# A nanobody against 2-isopropylmalate synthase

An aspartate sits near the start of a helix in 2-isopropylmalate synthase from Methanosarcinales, a negative charge among largely hydrophobic neighbours. That helix, the loop leading into it and a nearby strand form the core of our target site.

Target: MGKGSKREQAITLKEVSVMTGNIITPTAAVKAIIDGEEHIEANTGVGPVDAALGTLESMLGERFKVKIRDFKIAAISGGSDALAEVIIGVEDENGRTVTARAAREDIVMASVEAFVTGINRLISIDR

Starting nanobody: EVQLVESGGGLVQAGGSLRLSCVASGILVRSQVLAWYRQPPGNERDWVATIFREDPSYADSVKGRFTVSRDNAKNTLYLQMNSLEPEDTATYYCWDFLNRIWGQGTLVTVSS

A model of the two together, with the target as the first chain:
């Protein structure tokens, strides 16, 4: 009934927090539901986006191997309050690539959401 | 306070080259996702290039002609523009996605 769906269950992002500053090592903590189980991990990075994406990569490395390709940012409608649309290419270990996007005022959240969307698409293809 | 200051714009003939600089203060360029945008006269701002980790990304219209890079010691983001075309005429802006700050822009005019 749900055996294939459980093994291929989508990743659900629950929490993301980042700490950064000029003298603070960028870190990110991520909570996600993966295969129906809650996982929490925190890692450092060279910047807040790198830390957040790197933490996700670490959480998934043993379950589903992916690479980030073509990190792009779409046009922003004017002003300092514009949304950032992040577009990420996500490649699985078989060389298949999907493109996913998310738009948020917070680039960390946009990046993480785009990445999770791409991973979930790759998972649904493998079913 | 975060500030981004672009420079290096000017008038250049088609086929020429120009290097733009974006000097940052209040942030470290190595730590941020920074991008170049451009606003042609009478149009919206269009994405040009982003650098993330060590990987640049480019709009199709500039791919192969423009190179984004940074110098962490000078806290500066660069855009090297080669084989310039009249369609590249625009005000070029540096953008910090995390702090949501634009620079004031630098005008590039490419004449035929």
């Amino acid at each position: 009934m749900g055996k294939g769906s459980k093994r291929e269950q989508a990743i659900t992002l629950k929490e993301v927090s980042v700490m950064t500053g000029n003298i603070i090592t960028p870190t990110a903590a991520v909570k996600a539901i993966i295969d129906g189980e809650e996982h929490i991990e925190a890692n450092t990075g060279v910047g807040p986006v790198d830390a957040a994406l790197g933490t996700l990569e670490s959480m998934l490395g043993e379950r589903f191997k992916v690479k980030i390709r073509d990190f792009k940012i779409a046009a922003i409608s004017g002003g300092s309050d514009a949304l950032a649309e992040v577009i990420i290419g996500v490649e699985d270990e078989n060389g298949r690539t999907v493109t996913a996007r998310a738009a948020r005022e917070d680039i960390v959240m946009a990046s993480v959401e785009a990445f999770v969307t791409g991973i979930n698409r790759l998972i649904s293809i493998d079913r | 306070e975060v500030q981004l200051v672009e420079s290096g714009g000017g008038l250049v003939q088609a086929g020429g080259s120009l290097r733009l600089s974006c000097v940052a203060s209040g942030i470290l360029v190595r730590s941020q996702v920074l991008a170049w945008y451009r606003q042609p006269p009478g149009n919206e701002r269009d994405w040009v290039a982003t650098i993330f980790r060590e990987d640049p990304s480019y709009a199709d219209s500039v791919k192969g002609r423009f190179t984004v890079s940074r110098d962490n010691a000078k806290n500066t983001l660069y855009l090297q523009m080669n084989s310039l075309e009249p369609e590249d005429t625009a005000t070029y802006y540096c953008w910090d996605f995390l702090n949501r700050i634009w620079g004031q822009g630098t005008l590039v005019t490419v004449s035929s």

Nothing here is measured: every structure and binding effect is a computed prediction. Numbering runs sequentially along each chain, with no antibody scheme. Substitutions are always in the binder, and each variant is built on, and compared with, the best design so far.

## The helix and its neighbouring strand

In CDR2, binder F52 rests against target V49, D50, L53 and F71, while binder R53 forms salt bridges with that aspartate, D50, and with E57. Suppose we introduce F52N and R53Y. What happens to binding?

Prediction: It probably weakens greatly, and no reliable pose emerges. Losing both a hydrophobic ring and a positive charge is a plausible cause, though their shares cannot be separated.

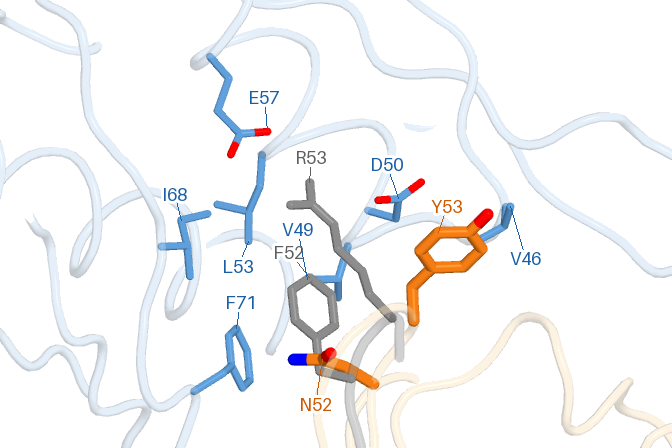
F52N and R53Y laid onto the earlier pose, with old side chains gray, new ones orange, and target residues, including D50, E57 and F71, blue. In every panel, a dashed line is a polar contact in that particular model; the discussion ignores those that don't recur across predictions.

Binder D55 in CDR2 has no steady partner, and L98 in CDR3 touches target P48 and I107. If you try D55F with L98D, what do you anticipate?

Prediction: An improvement, and both carry forward. The pose shifts, F55 lies along target strand residues I68 to F71, and D98 keeps P48 while hydrogen bonding to the target's V49 backbone. The ring may bury strand surface, and aspartate suits the free backbone NH groups at a helix start, so either could help.

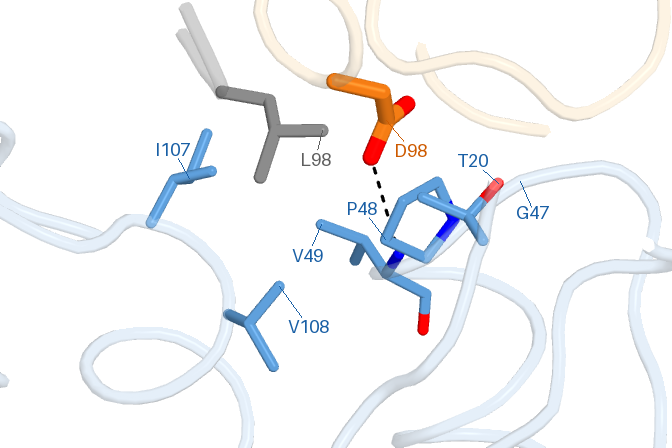
L98D beside target P48, V49 and I107.

Do F55G and D98T, replacing that ring on the strand and that aspartate at the helix start, make a better or a worse binder?

Prediction: A much worse one, with no dependable pose. Glycine offers no side chain for packing, and threonine may cap the helix less well.

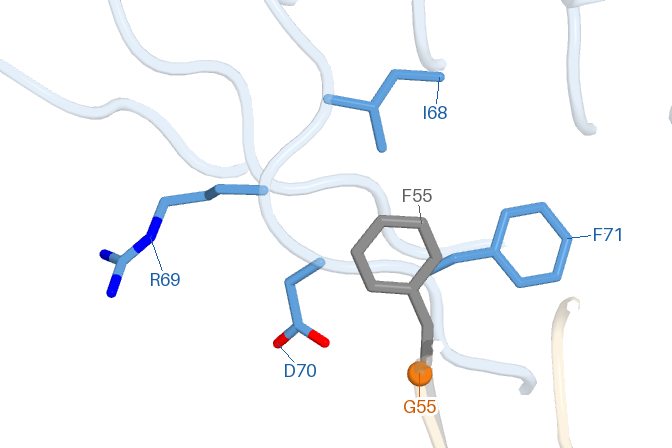
F55G laid onto the earlier pose, beside target I68 to F71.

Binder S31 in CDR1 touches target V46 and D50, and F52 spans helix and strand. Suppose we make S31Y and F52N. How does binding respond?

Prediction: It likely falls sharply, and the binder cannot be placed with confidence. Both variants containing F52N behave this way, which suggests the ring matters, although neither isolates it.

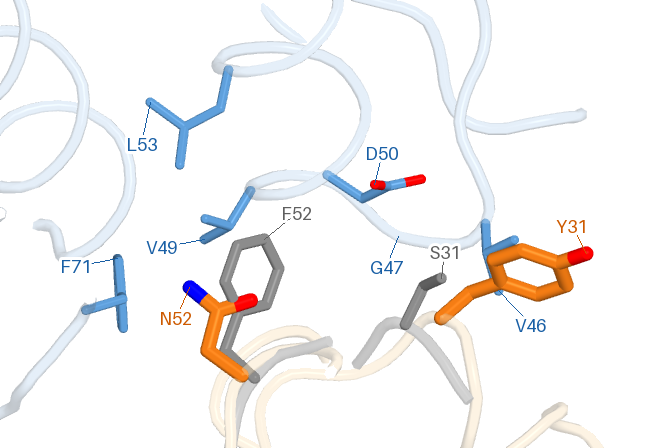
S31Y and F52N laid onto the earlier pose, near target V46, D50 and F71.

Binder F52 meets target V49, D50, L53 and F71, whereas R100 in CDR3 only grazes target S80, D81 and E105. What would you expect from F52Y with R100K?

Prediction: A decline. Y52 keeps the same partners and K100 brushes E105, but among other shifts binder R53 loses its salt bridge to target E57. The added hydroxyl may sit poorly in this largely hydrophobic spot.

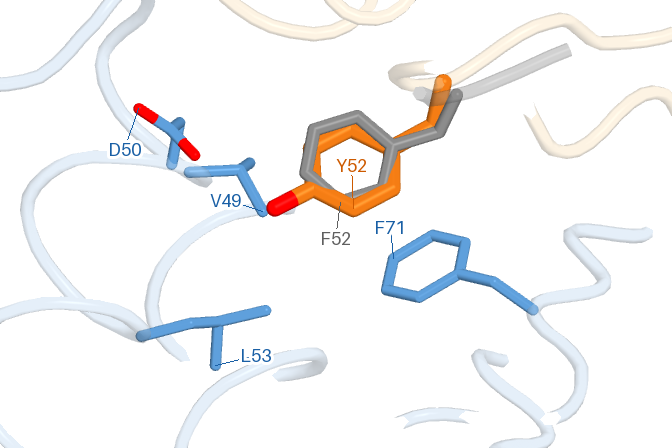
F52Y among target V49, D50, L53 and F71.

## The CDR1 and CDR3 surfaces

Binder Q32 scarcely reaches target V46, G47 and P48. Is the binder better or worse with Q32Y?

Prediction: Better, and Y32 stays. It packs against all three residues, probably because a broad ring covers the turn into the helix better than a flexible amide does.

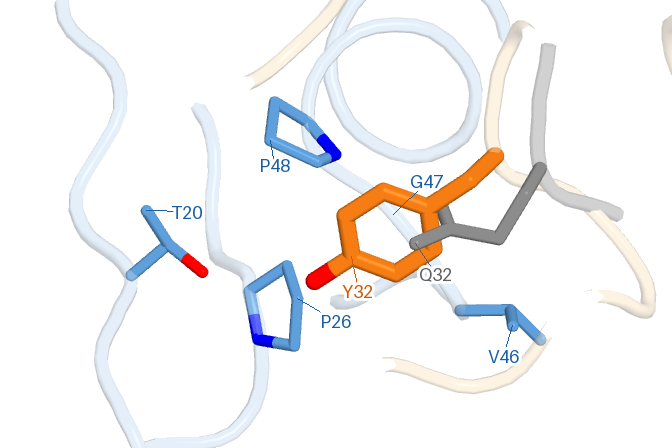
Q32Y beside target V46, G47 and P48.

Binder L28 in CDR1 touches target V46, and F97 in CDR3 touches target I73 and I107. Suppose we introduce L28N and F97W. What happens?

Prediction: Binding likely improves, and both are kept. N28 still meets V46, while W97 adds target I76 and A84. The larger ring plausibly fills this hydrophobic patch better, though N28 may contribute.

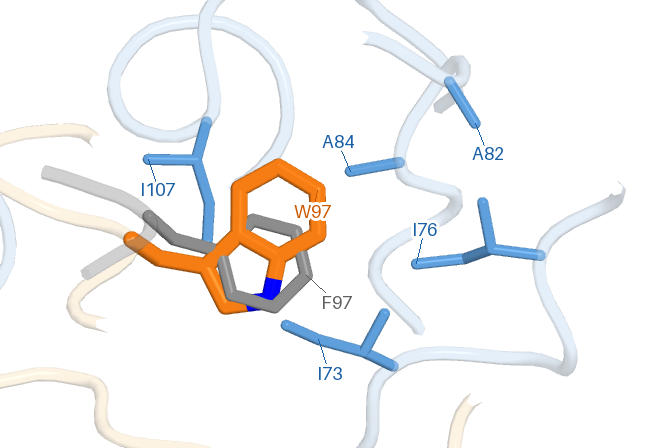
F97W among target I73, I76, A84 and I107.

Binder S31 touches target V46 and D50, while Y32 covers target V46 to P48 and hydrogen bonds to the V46 backbone. What do you anticipate from S31R with Y32K?

Prediction: A decline. R31 gains a salt bridge to D50, but K32 touches only V46, and binder D98 and R100 lose their hydrogen bonds to the target backbone. The new charge pair apparently cannot repay those losses.

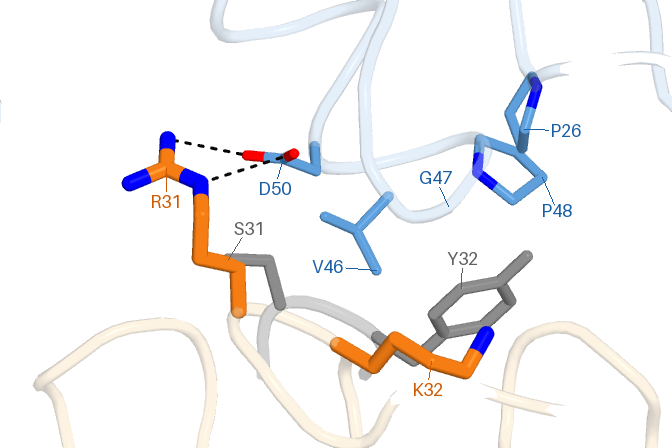
S31R and Y32K near target V46, P48 and D50.

Binder R100 now hydrogen bonds to the backbone of target E105. Would you judge the binder better or worse with R100K alone?

Prediction: Neither; it stays comparable, and we keep R100. Lysine makes the same bond. This points to F52Y as the likelier cause of the earlier paired decline, although the surrounding design has changed.

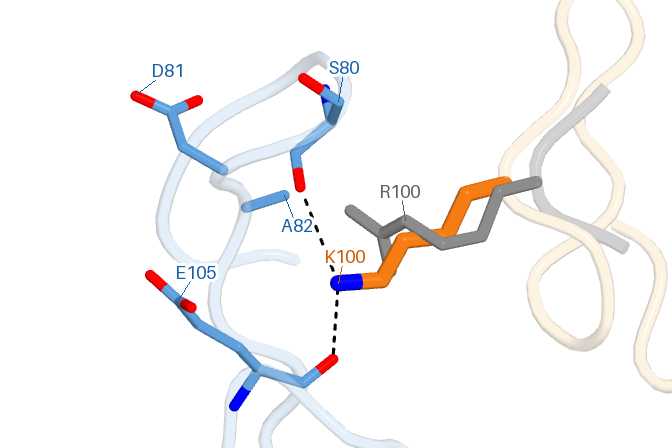
R100K near target S80, D81, A82 and E105.

Binder S31 lies against target V46 and D50, and W97 against target I73, I76, A84 and I107. Suppose we make S31T and W97F. What becomes of binding?

Prediction: It probably weakens greatly. T31 keeps its partners and F97 loses only I76. A smaller ring or a crowding methyl group could be responsible, but the contacts hardly explain so large a drop.

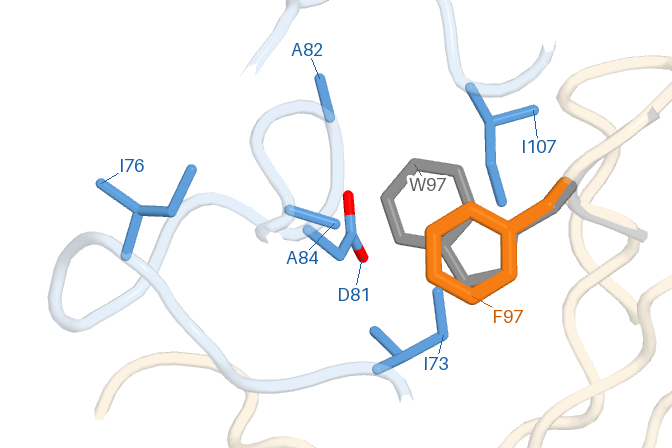
W97F among target I73, I76, A84 and I107.

## Across the strand, loop and helix

In CDR2, binder P56 has no steady contact and S57 touches target K72. If you try P56T with S57D, what do you expect?

Prediction: An improvement, giving a new best design so far. T56 has no steady partner either, and D57 still touches K72, so the contacts leave the gain unexplained. Attraction to the lysine is possible, though no salt bridge appears, as is a benefit from removing proline.

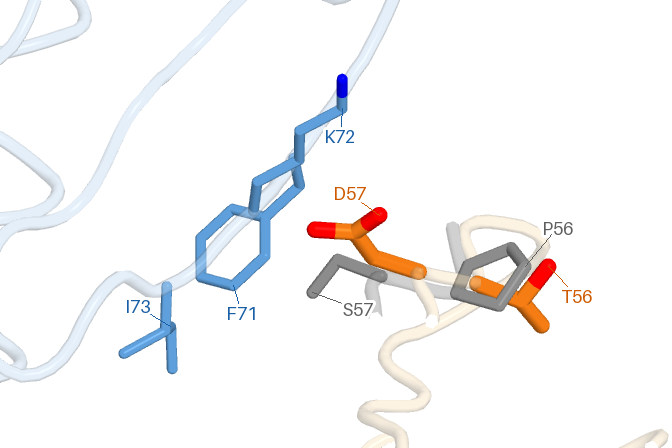
P56T and S57D near target F71, K72 and I73.

In CDR1, binder R30 touches target V46, and V33 touches target V49, F71 and I107. Do R30F and V33I make a better or a worse binder?

Prediction: A far worse one. F30 finds no steady contact, and both I33 and binder W97 lose I107. The bulkier isoleucine may disturb close packing, or the arginine may be missed.

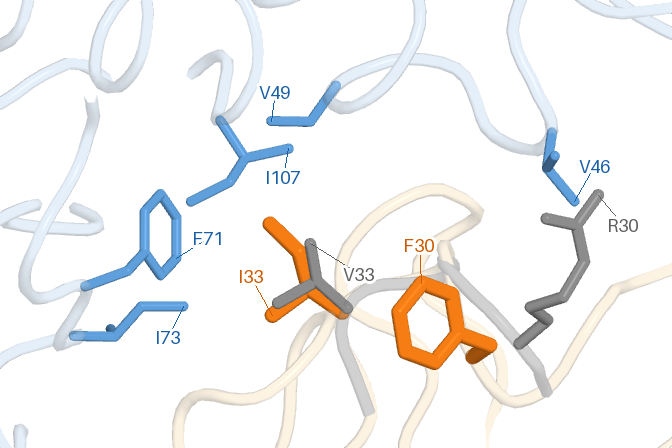
R30F and V33I near target V46, V49, F71 and I107.

Binder R30 leans on target V46, while R53 pairs with target D50 and E57 and hydrogen bonds to the D50 backbone. Suppose we introduce R30S and R53H. What follows?

Prediction: Binding likely drops steeply. S30 only skims V46, and H53 hydrogen bonds to D50 without either salt bridge. Shorter and mostly neutral, histidine seems ill suited to spanning two acids.

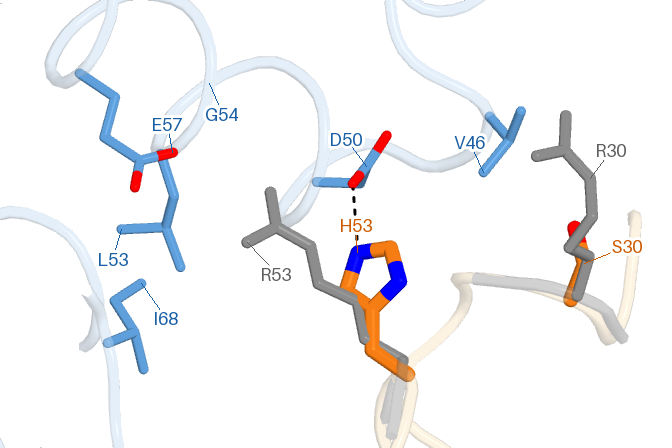
R30S and R53H near target V46, D50 and E57.

Take binder R53 on those acids again, along with W97, now on target I73, A84 and I107. What do you anticipate from R53Y with W97M?

Prediction: A large decline. Y53 touches and hydrogen bonds to D50, but the salt bridges vanish. M97 keeps I73 and reaches target A75 while losing A84 and I107. Lost charge and lost ring surface could both count.

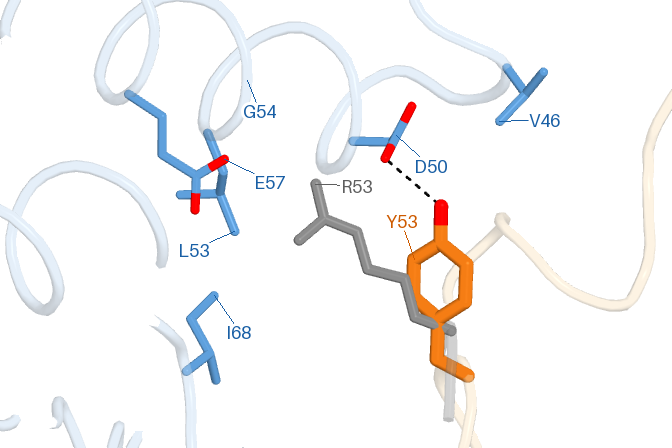
R53Y beside target D50, L53 and E57.

Binder F55 lies along target I68 to F71. Does F55Y leave us with a better or a worse binder?

Prediction: Neither; it is about the same, and F55 remains. Y55 preserves the packing and adds a hydrogen bond to the I68 backbone. That bond may merely replace one with water, leaving the ring to do the work.

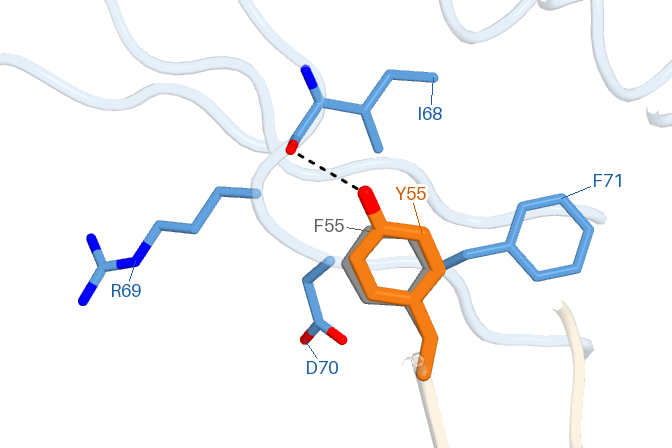
F55Y along target I68, R69, D70 and F71.

Binder Y32 covers target V46 to P48, and R53 bridges target D50 and E57. Suppose we make Y32L and R53N. What happens to binding?

Prediction: It probably becomes much weaker. L32 merely brushes G47 and P48, and N53 hardly reaches D50. Both side chains appear too short for these jobs, and asparagine also lacks the charge.

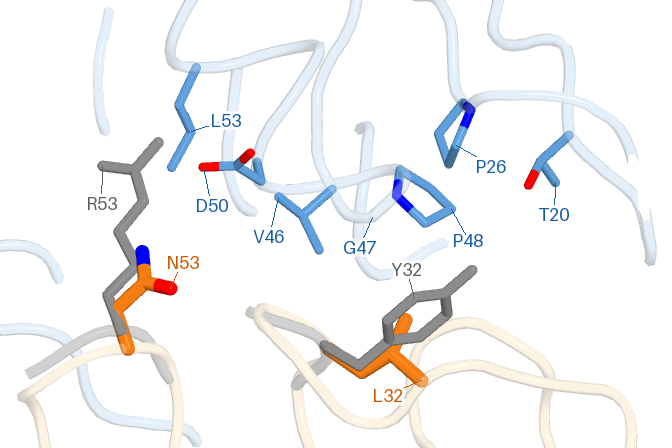
Y32L and R53N near target G47, P48 and D50.

Binder R30 touches target V46, and binder D57 touches target K72. If you try R30G with D57L, what outcome do you expect?

Prediction: A steep decline. G30 all but loses V46, while L57 still touches K72. Glycine may loosen CDR1, and leucine forfeits any attraction to the lysine, but neither effect is isolated.

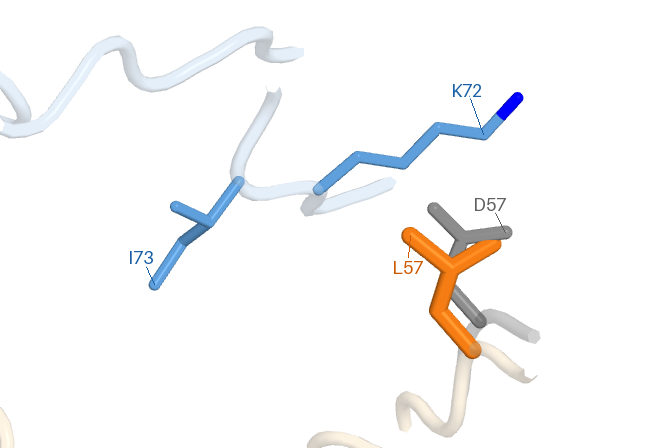
D57L beside target K72 and I73.

Binder S31 sits against target V46 and D50, and F55 against target I68 to F71. Would you call the binder better or worse with S31W and F55S?

Prediction: Much worse. W31 gains no partners, and binder R30 loses V46. S55 hydrogen bonds to the F71 backbone but gives up I68 and R69. Reduced strand coverage and crowding in CDR1 are both plausible causes.

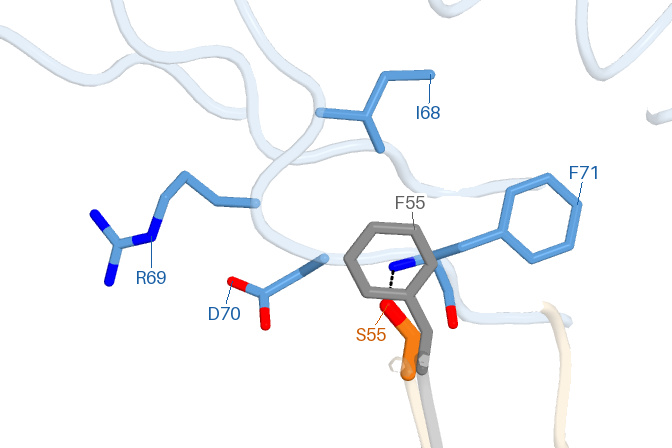
F55S along target I68, R69, D70 and F71.

Binder Y32 rests on target V46 to P48, and D57 on target K72. Suppose Y32Q and D57S restore the starting residues. How does binding respond?

Prediction: It likely weakens greatly. Q32 only grazes its three neighbours, while S57 still touches K72. The lost packing fits the earlier gain from Q32Y alone, though losing the aspartate may add to the cost.

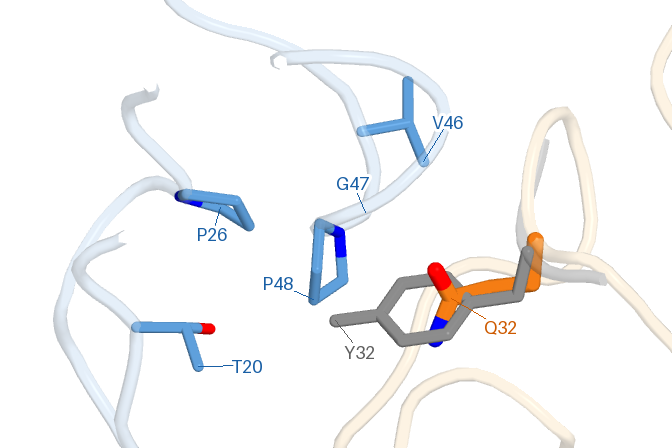
Y32Q beside target V46, G47 and P48.

## The whole interface

The best design overall carries L28N, Q32Y, D55F, P56T, S57D, F97W and L98D. It is predicted to bind far better than the start, with a confidently modelled interface.

Final nanobody: EVQLVESGGGLVQAGGSLRLSCVASGINVRSYVLAWYRQPPGNERDWVATIFREFTDYADSVKGRFTVSRDNAKNTLYLQMNSLEPEDTATYYCWDWDNRIWGQGTLVTVSS

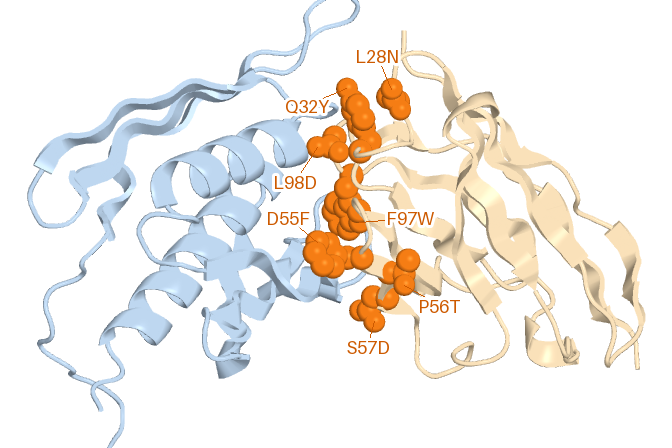
The final complex, with the target pale blue, the binder pale orange and side chains that differ from the start as orange spheres.

What does this target want? The predictions favor aromatic rings on four surfaces: binder Y32 over target V46 to P48, F52 between helix and strand, F55 or Y55 along target I68 to F71, and W97 against target I73, A84 and I107. Of these, only Y32 has a gain isolated by a single substitution.

Around the rings, they favor binder R53 bridging target D50 and E57, D98 at the helix start, and arginine or lysine at binder position 100 for the target's E105 backbone. More tentatively, they favor binder D57 beside target K72, and keeping R30 and the small S31 and V33 in CDR1.

They argue against shrinking the rings, adding a hydroxyl at binder position 52, removing the charge at 53 or enlarging 31, though these warnings all rest on paired substitutions. In these models, a new hydrogen bond or salt bridge does not make up for lost aromatic packing.